Side-chain changes in a minibinder against a putative bacterial hydrolase

The starting design was a 74-residue minibinder modelled against the bacterial putative metal-dependent hydrolase ELR57_05465.

Target sequence: MESLKYPIGKFQQEGAISTEQRERWIGDIERLPAELRAAVAGLTEEQLDTPYREGGWTLRQVVHHVADSHSNSFTRFKLALTEENPTIKPYEEGDWAKLADSKLPVEVSLVWLEAMHTRWVTLLRSMTGAEYARTFFHPGSGETVPLDRATGMYSWHGRHHTAHIASLRERMGW

Starting binder: MEVEELTEEELLEIIREFVNRELPGVSFMMLIEDPMFLDSLVGYAEDVARENPGDEEYERSYRAAEELLKRKRQ

Predicted complex (target, then binder):
């Protein structure tokens, strides 16, 4: 399906990062909790427990994953701002999605995202160009990741998951 | 060697070479931490392999991405 290729094409074009591009990404991150809430608004429990595609996560798992992912990212930002190129700990996102807290109502993670993103955006808007050049090391991917690149990654990450939810709703007539 | 017999590290290397060549700028960290993003990559790799029948490298890249996704869903 064309929707499954959309996120790769949209993100692959990261050239030099301007102040203006960074501000657009911060805005995306700021809006994500409200946009994710809107994307799942009105869905029944049965609809939330529907996989986004065969073999994939349910929409409930997707919402909780976004919260887990962004919680890890927020921590990684603070580590990179306070330590020199710290090695962060990767996590087993698939195993996390199977834990009991991923079965909770989506509201729990939506509320968490709202609070977390308020703090995260405050931090992002306070950072200097030198701070955006700071890095963390991801041992799973072998990458040293600058924070300005990470800002773009997570701007896209939230939009990616929101788009998948919207796509399923459209396909199902929900 | 069948991709089902490869280690995760070996699968990731095949996928990294494909991504670096075909999709420069895509975050490899995001691919390995997000099965929905990996799912999108599998679809892209499948299309590339279908557009280039007989290309063993593209077929192998598609199969490696598919196998990693399968493991992440388990």
């Amino acid at each position: 399906m064309e929707s499954l290729k959309y996120p790769i094409g949209k993100f692959q074009q990261e050239g030099a990062i301007s102040t203006e591009q960074r501000e657009r990404w911060i805005g995306d991150i700021e809006r994500l909790p409200a946009e994710l809430r809107a994307a799942v608004a009105g869905l029944t429990e049965e609809q939330l427990d529907t996989p986004y595609r065969e073999g994939g996560w349910t929409l409930r798992q997707v919402v909780h994953h976004v919260a887990d992912s962004h919680s890890n990212s927020f921590t990684r930002f603070k580590l990179a701002l306070t330590e020199e190129n710290p090695t962060i700990k990767p996590y087993e996102e698939g195993d996390w999605a199977k834990l009991a807290d991923s079965k909770l109502p989506v509201e729990v993670s939506l509320v968490w995202l709202e609070a977390m993103h308020t703090r995260w955006v405050t931090l992002l808007r306070s950072m200097t160009g030198a701070e955006y050049a700071r890095t963390f090391f991801h041992p799973g991917s072998g990458e040293t990741v600058p924070l300005d690149r990470a800002t773009g990654m997570y701007s896209w990450h939230g939009r990616h998951h929101t788009a998948h939810i919207a796509s399923l709703r459209e396909r199902m007539g929900w | 060697m069948e991709v089902e017999e490869l280690t995760e590290e070996e699968l990731l290397e095949i996928i990294r070479e494909f991504v670096n060549r075909e999709l420069p700028g895509v975050s490899f960290m995001m691919l390995i931490e997000d099965p929905m993003f990996l799912d999108s990559l599998v679809g892209y790799a499948e299309d590339v392999a279908r557009e280039n029948p007989g290309d063993e490298e593209y077929e192998r890249s598609y199969r490696a991405a598919e196998e990693l996704l399968k493991r992440k869903r388990q």

The binder sat mainly on its second and third helices. Its Met29 and Met30 lay against target Tyr154 and nearby residues, while Glu33, Asp34 and Met36 reached a region rich in target histidines. Its fourth helix added contacts near target Gly55 and Glu93. All structures and outcomes here were computed, with a prediction model's assessment of the interface standing in for experiment. Each step mutated the running best, initially the starting design, and was compared with it.

1. F28L changed a helix 2 phenylalanine that rested against target Ser141. Predicted binding was stronger, and this became the running best. Leu28 kept that contact and gained a backbone hydrogen bond to target Glu143, to which binder Ser27 now also bonded. The smaller side chain may have let this segment settle closer to the target strand.

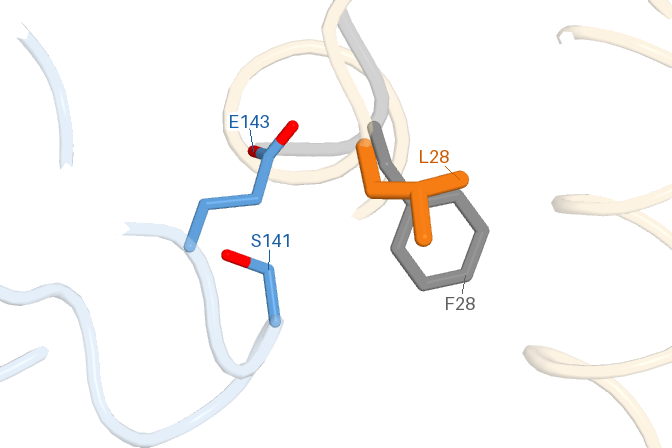
F28L beside target Ser141 and Glu143, with the old side chain gray, the new one orange and target residues blue. Dashes in these pictures mark polar contacts in a single prediction; some don't hold up in repeat predictions, and the text doesn't count them.

2. L12P + K72A replaced a helix 1 leucine that grazed target Gly140 and a helix 4 lysine salt-bridged to target Glu93. The variant was far inferior by the score and was dropped. The model could not place it reliably. Proline tends to break helices and alanine cannot form a salt bridge, so either mutation could have been responsible.

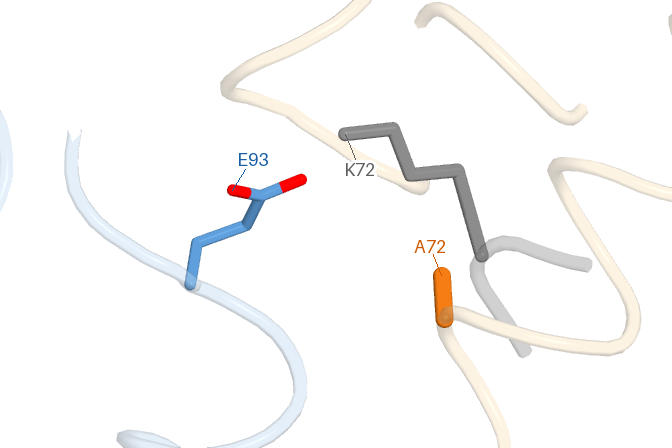
K72A near target Glu93.

3. E33D shortened a helix 2 glutamate that formed a salt bridge with target Arg76, hydrogen-bonded to His138 and lay against Tyr91. It underperformed in silico and was not kept. Asp33 retained both polar interactions but lost Tyr91, and binder Ile32 lost target His138. Reach apparently mattered as well as charge.

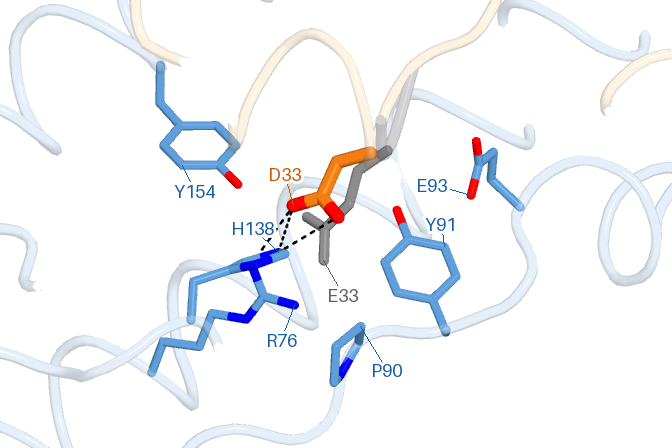
E33D among target Arg76, Tyr91 and His138.

4. L12M + L28F altered the leucine skimming target Gly140 and restored phenylalanine where Leu28 met target Ser141 and Glu143. The pair came out far behind in the prediction and was discarded. Met12 remained marginal, while Phe28 lacked the backbone bond to Glu143. Undoing step 1 probably explained some of the loss, though Met12 may have contributed.

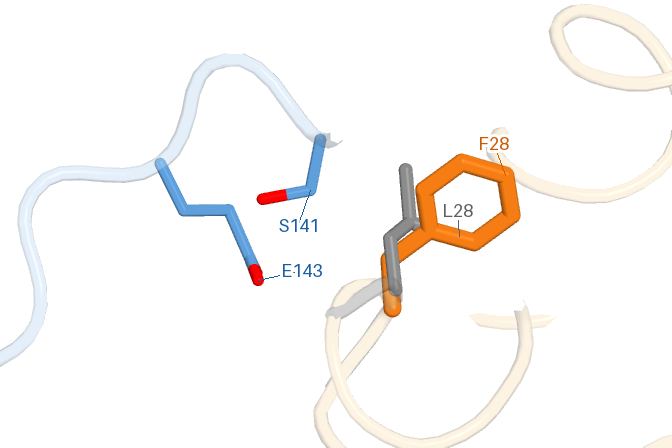
L28F beside target Ser141 and Glu143.

5. L23M changed a loop leucine with no consistent target contact in the running best. Predicted affinity decreased, so leucine stayed. Met23 only brushed target Tyr6 and Lys10, and distant binder Arg73 lost a hydrogen bond to target Tyr52. The local contacts offered no clear explanation.

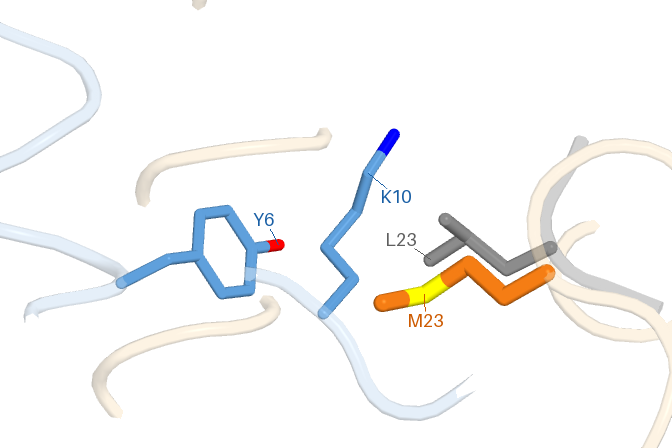
L23M near target Tyr6 and Lys10.

6. P24L + M36L replaced a loop proline just touching target Gln13 and a helix 3 methionine nestled among target Tyr52, Trp57, Val62, His161 and His164. Predicted binding was much weaker, and neither was retained. No dependable pose emerged. Branched leucine may have fitted poorly where flexible methionine had reached, but losing proline could also have loosened the loop.

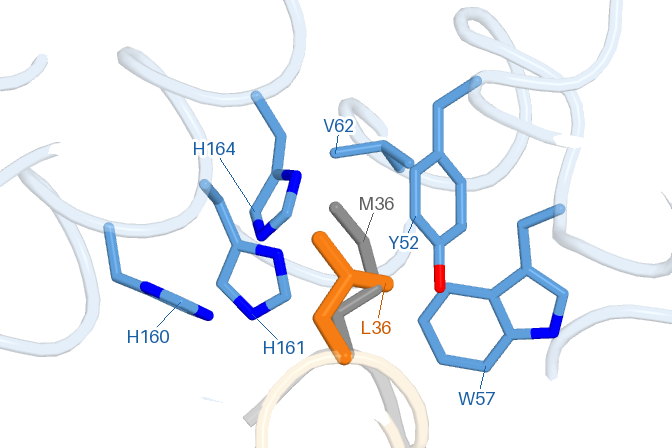
M36L among target Tyr52, Trp57, Val62, His161 and His164.

7. D34Y replaced the loop aspartate hydrogen-bonded to target His65, His157 and His161. The variant underperformed badly in silico and was rejected. Its placement on the target was uncertain. A compact carboxylate can accept several hydrogen bonds at once, whereas a bulky tyrosine probably could neither fit nor reproduce them.

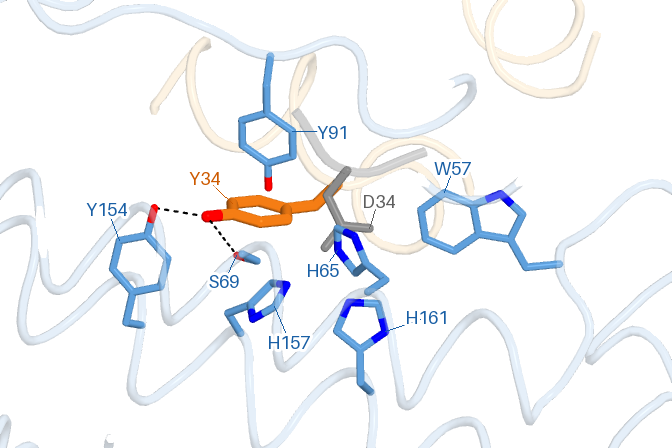
D34Y with target His65, His157 and His161.

8. E33Y + R73T removed the glutamate engaging target Arg76, Tyr91 and His138, along with a helix 4 arginine bonded to target Tyr52 and the Gly55 backbone. By the score this was far inferior, leaving the running best unchanged. Tyr33 leaned on target Pro90, His138 and Gly140 without a salt bridge, and Thr73 merely grazed target Lys98. New contacts by binder Phe37 and Lys72 apparently could not offset polar losses at both sites.

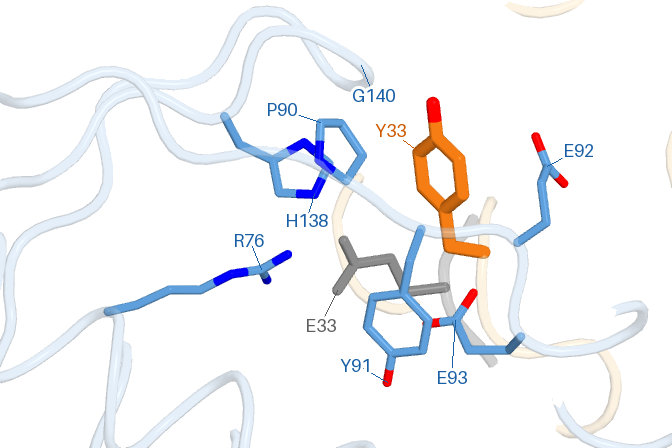
E33Y near target Arg76, Pro90, His138 and Gly140.

9. M29K + E33S changed a helix 2 methionine lying against target Phe136, His138 and Tyr154, plus the glutamate paired with target Arg76. Predicted affinity decreased sharply, and both were dropped. The model found no convincing arrangement. Placing a charge among aromatic rings while removing a salt bridge was plausibly costly on both counts.

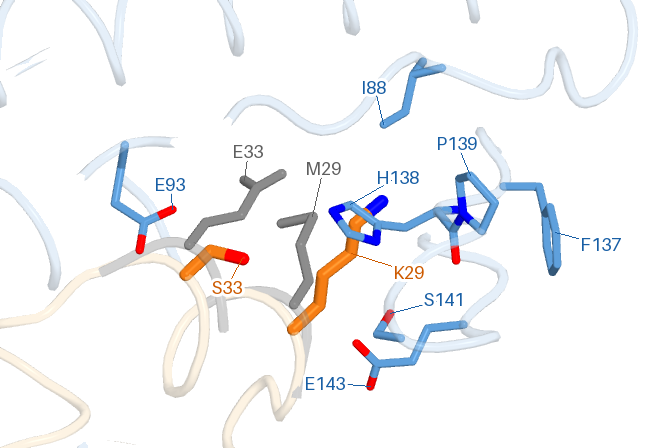
M29K + E33S laid onto the earlier design's pose, near target His138, Ser141 and Glu143.

10. S40F enlarged a helix 3 serine hydrogen-bonded to target His160. It came out behind in the prediction, and serine remained. Phe40 met target Tyr6 instead, while binder Phe37 gained target His157 and His160. The extra packing seemingly did not repay the lost hydrogen bond.

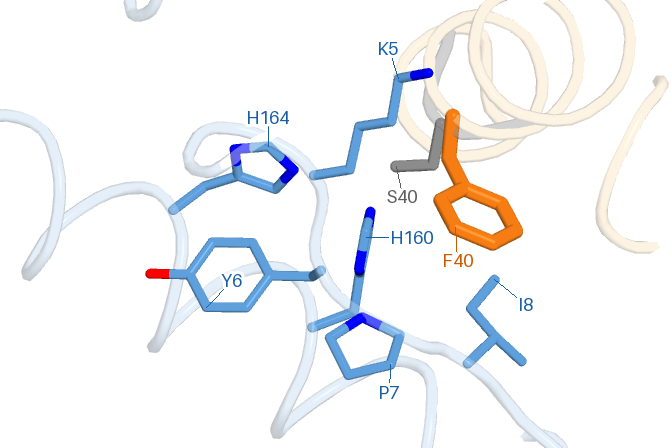
S40F near target Tyr6 and His160.

11. D47E lengthened a helix 3 aspartate that was salt-bridged to target Lys5 and hydrogen-bonded to Tyr6. Predicted binding was about the same, and the running best stood. Glu47 kept only a glancing touch on Tyr6, suggesting that these interactions with the target's N-terminal loop contributed little.

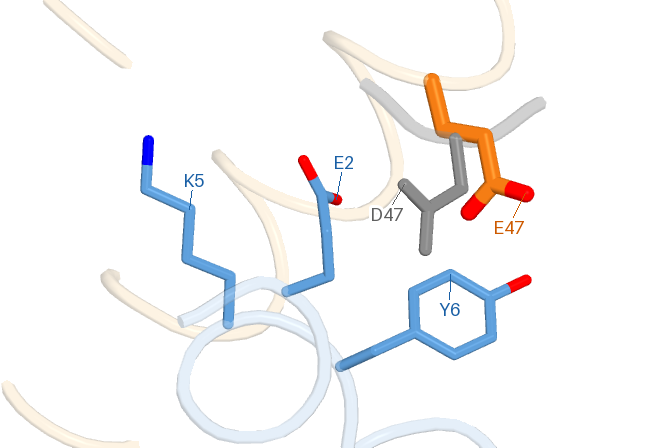
D47E near target Lys5 and Tyr6.

12. S27D introduced a charge at a loop serine that hydrogen-bonded to target Glu143 and touched Met153. Predicted binding was far weaker, so it was abandoned. Asp27 still touched Met153 but sat close to the like-charged Glu143, and binder Leu28 and Met29 both lost their backbone bonds to that glutamate. Repulsion probably displaced the segment.

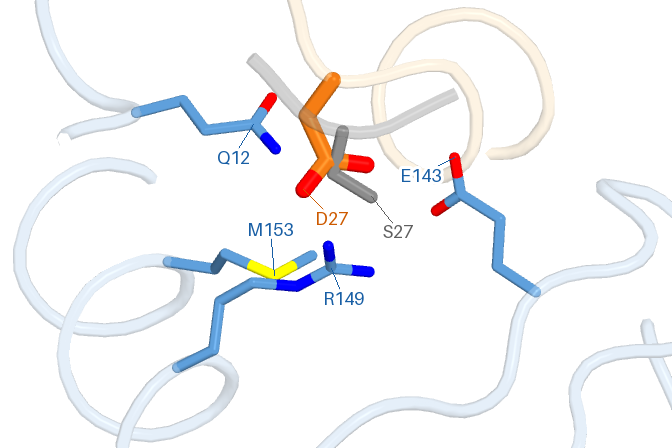
S27D near target Glu143 and Met153.

13. I32V + P35T changed a helix 2 isoleucine touching target His138, Gly140 and Ser141, and a proline at the start of helix 3 touching target Trp57 and Glu93. The pair outperformed the running best in silico and replaced it. Val32 retained only Gly140. The backbones of binder Thr35 and Asp34 both bonded to Glu93, while binder Glu33 gained target Pro90 and a bond to the Tyr91 backbone. Threonine supplies a backbone NH that proline lacks, a plausible advantage, although this step alone could not divide the credit.

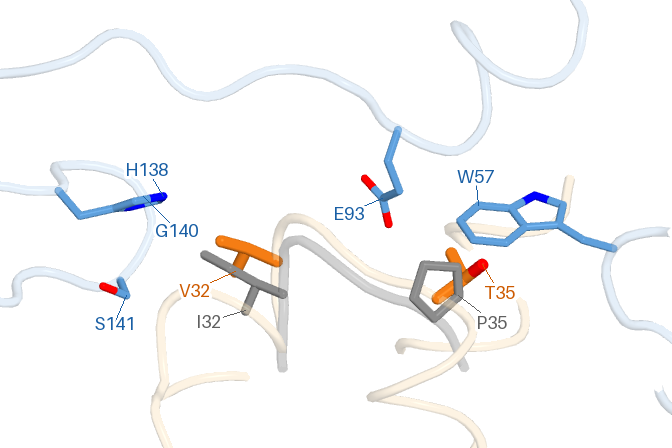
I32V + P35T with target Trp57, Glu93, His138, Gly140 and Ser141.

14. D47E was tried on the new running best, where Asp47 only hydrogen-bonded to target Tyr6. Predicted affinity was essentially unchanged, and aspartate stayed. Glu47 made no lasting contact, again suggesting a minor role for this position.

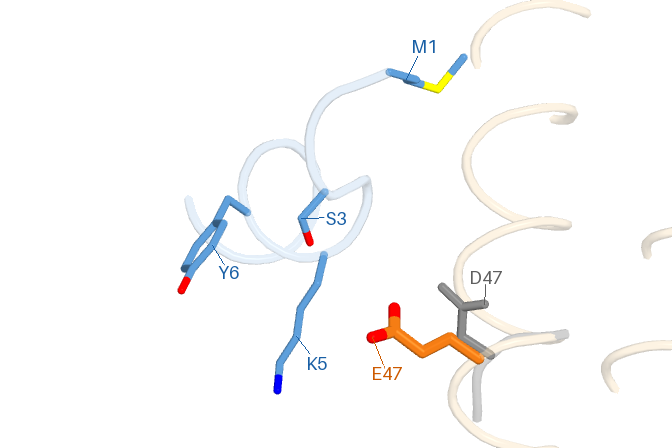
D47E near target Lys5 and Tyr6.

15. M29R + V32I replaced the methionine against target Phe136, His138 and Tyr154 and enlarged the valine touching target Gly140. The variant fell far behind in the prediction and was set aside. No reliable pose was obtained. Earlier designs had accommodated Ile32, making the charged Arg29 the likelier cause, though it was not tested alone.

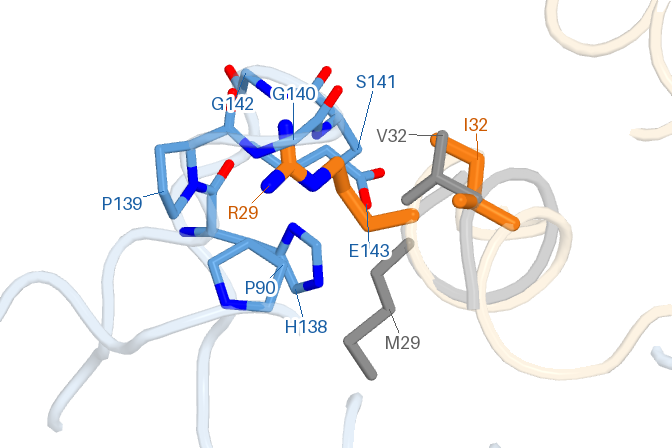
M29R + V32I laid onto the earlier design's pose, near target His138, Gly140 and Glu143.

16. E33S + R73K changed the glutamate contacting target Arg76, Pro90, Tyr91 and His138, and the arginine resting on target Gly55. The result was far inferior by the score and was not adopted. Ser33 held only its His138 hydrogen bond, and Lys73 kept the bond to the Gly55 backbone but lost the packing. Binder Ser40 also lost its bonds to target His160 and His164. Either mutation could have contributed to the decline.

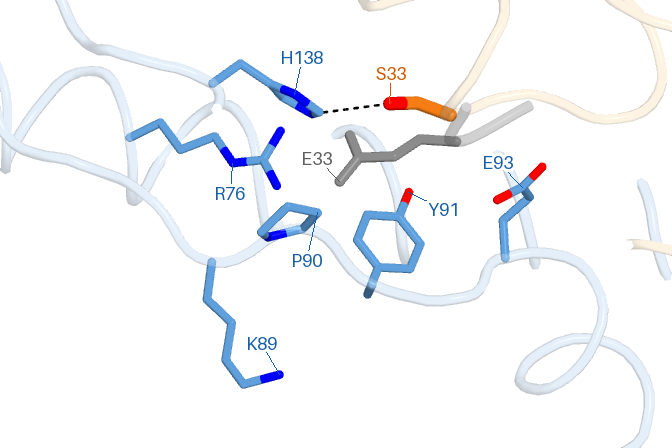
E33S among target Arg76, Pro90, Tyr91 and His138.

17. T35P restored proline where threonine touched target Glu93 and bonded to it through the backbone. Predicted affinity decreased greatly, so Thr35 stayed. Pro35 regained target Trp57, but the backbone bonds from binder positions 34 and 35 to Glu93 vanished. With Val32 held constant, this pointed to Thr35 as the main source of the gain in step 13, probably through its free backbone NH.

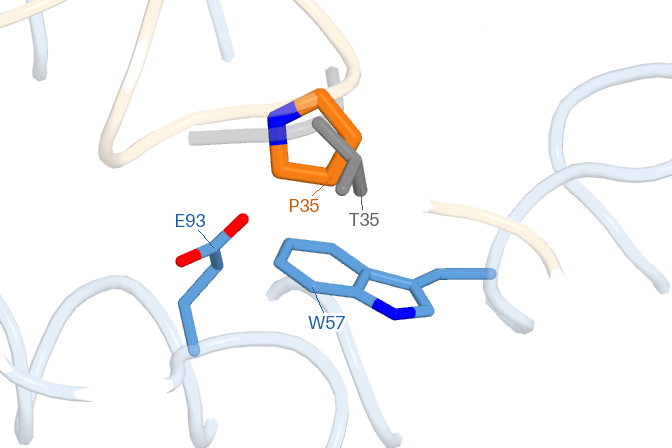
T35P beside target Trp57 and Glu93.

18. E33S alone replaced the glutamate engaging target Arg76, Pro90, Tyr91 and His138. Predicted binding was weaker, and the mutation was not kept. Ser33 again bonded only to His138, probably lacking the length and charge for the rest. The larger decline in step 16 suggested that R73K had carried an additional cost.

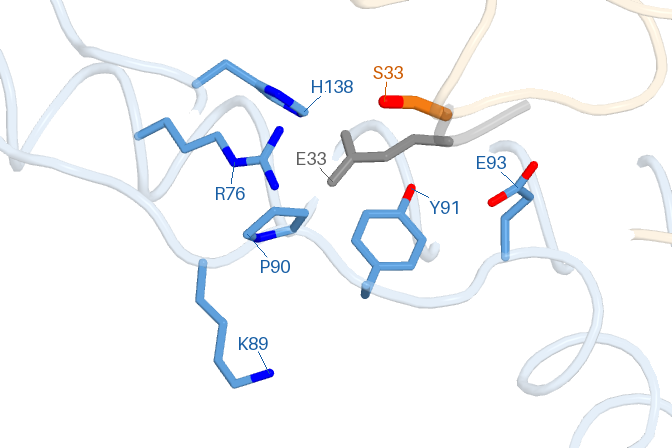
E33S with target Arg76, Pro90, Tyr91 and His138.

The best design overall carried F28L + I32V + P35T. It was far superior to the start by the score, with a confidently modelled interface.

Final binder: MEVEELTEEELLEIIREFVNRELPGVSLMMLVEDTMFLDSLVGYAEDVARENPGDEEYERSYRAAEELLKRKRQ

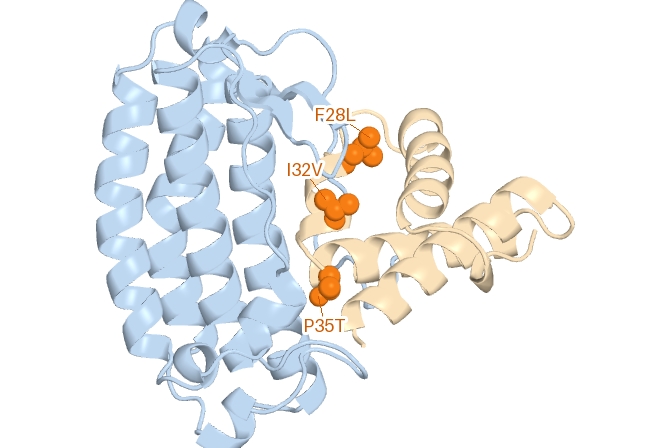
The final complex, with the target pale blue, the binder pale orange and side chains that differ from the start as orange spheres.

The predictions favored an interface carried by binder positions 27 to 40. Its polar core preferred a long acid at 33 for target Arg76 and Tyr91, a compact aspartate at 34 for the histidine cluster, and threonine over proline at 35, freeing the backbone to bond with target Glu93. Near target Glu143, the model favored an uncharged serine at 27 and leucine over phenylalanine at 28, while serine at 40 suited target His160 and His164. Methionines at 29, 30 and 36 supplied packing against aromatic residues, and Lys72 and Arg73 added outlying contacts, although 30 was never varied and the others changed only in paired mutations. Position 47 accepted either acid. The predictions argued against an acid at 27, aromatic bulk at 34 or 40, shortening 33, proline at 35 and, less certainly, a positive charge at 29.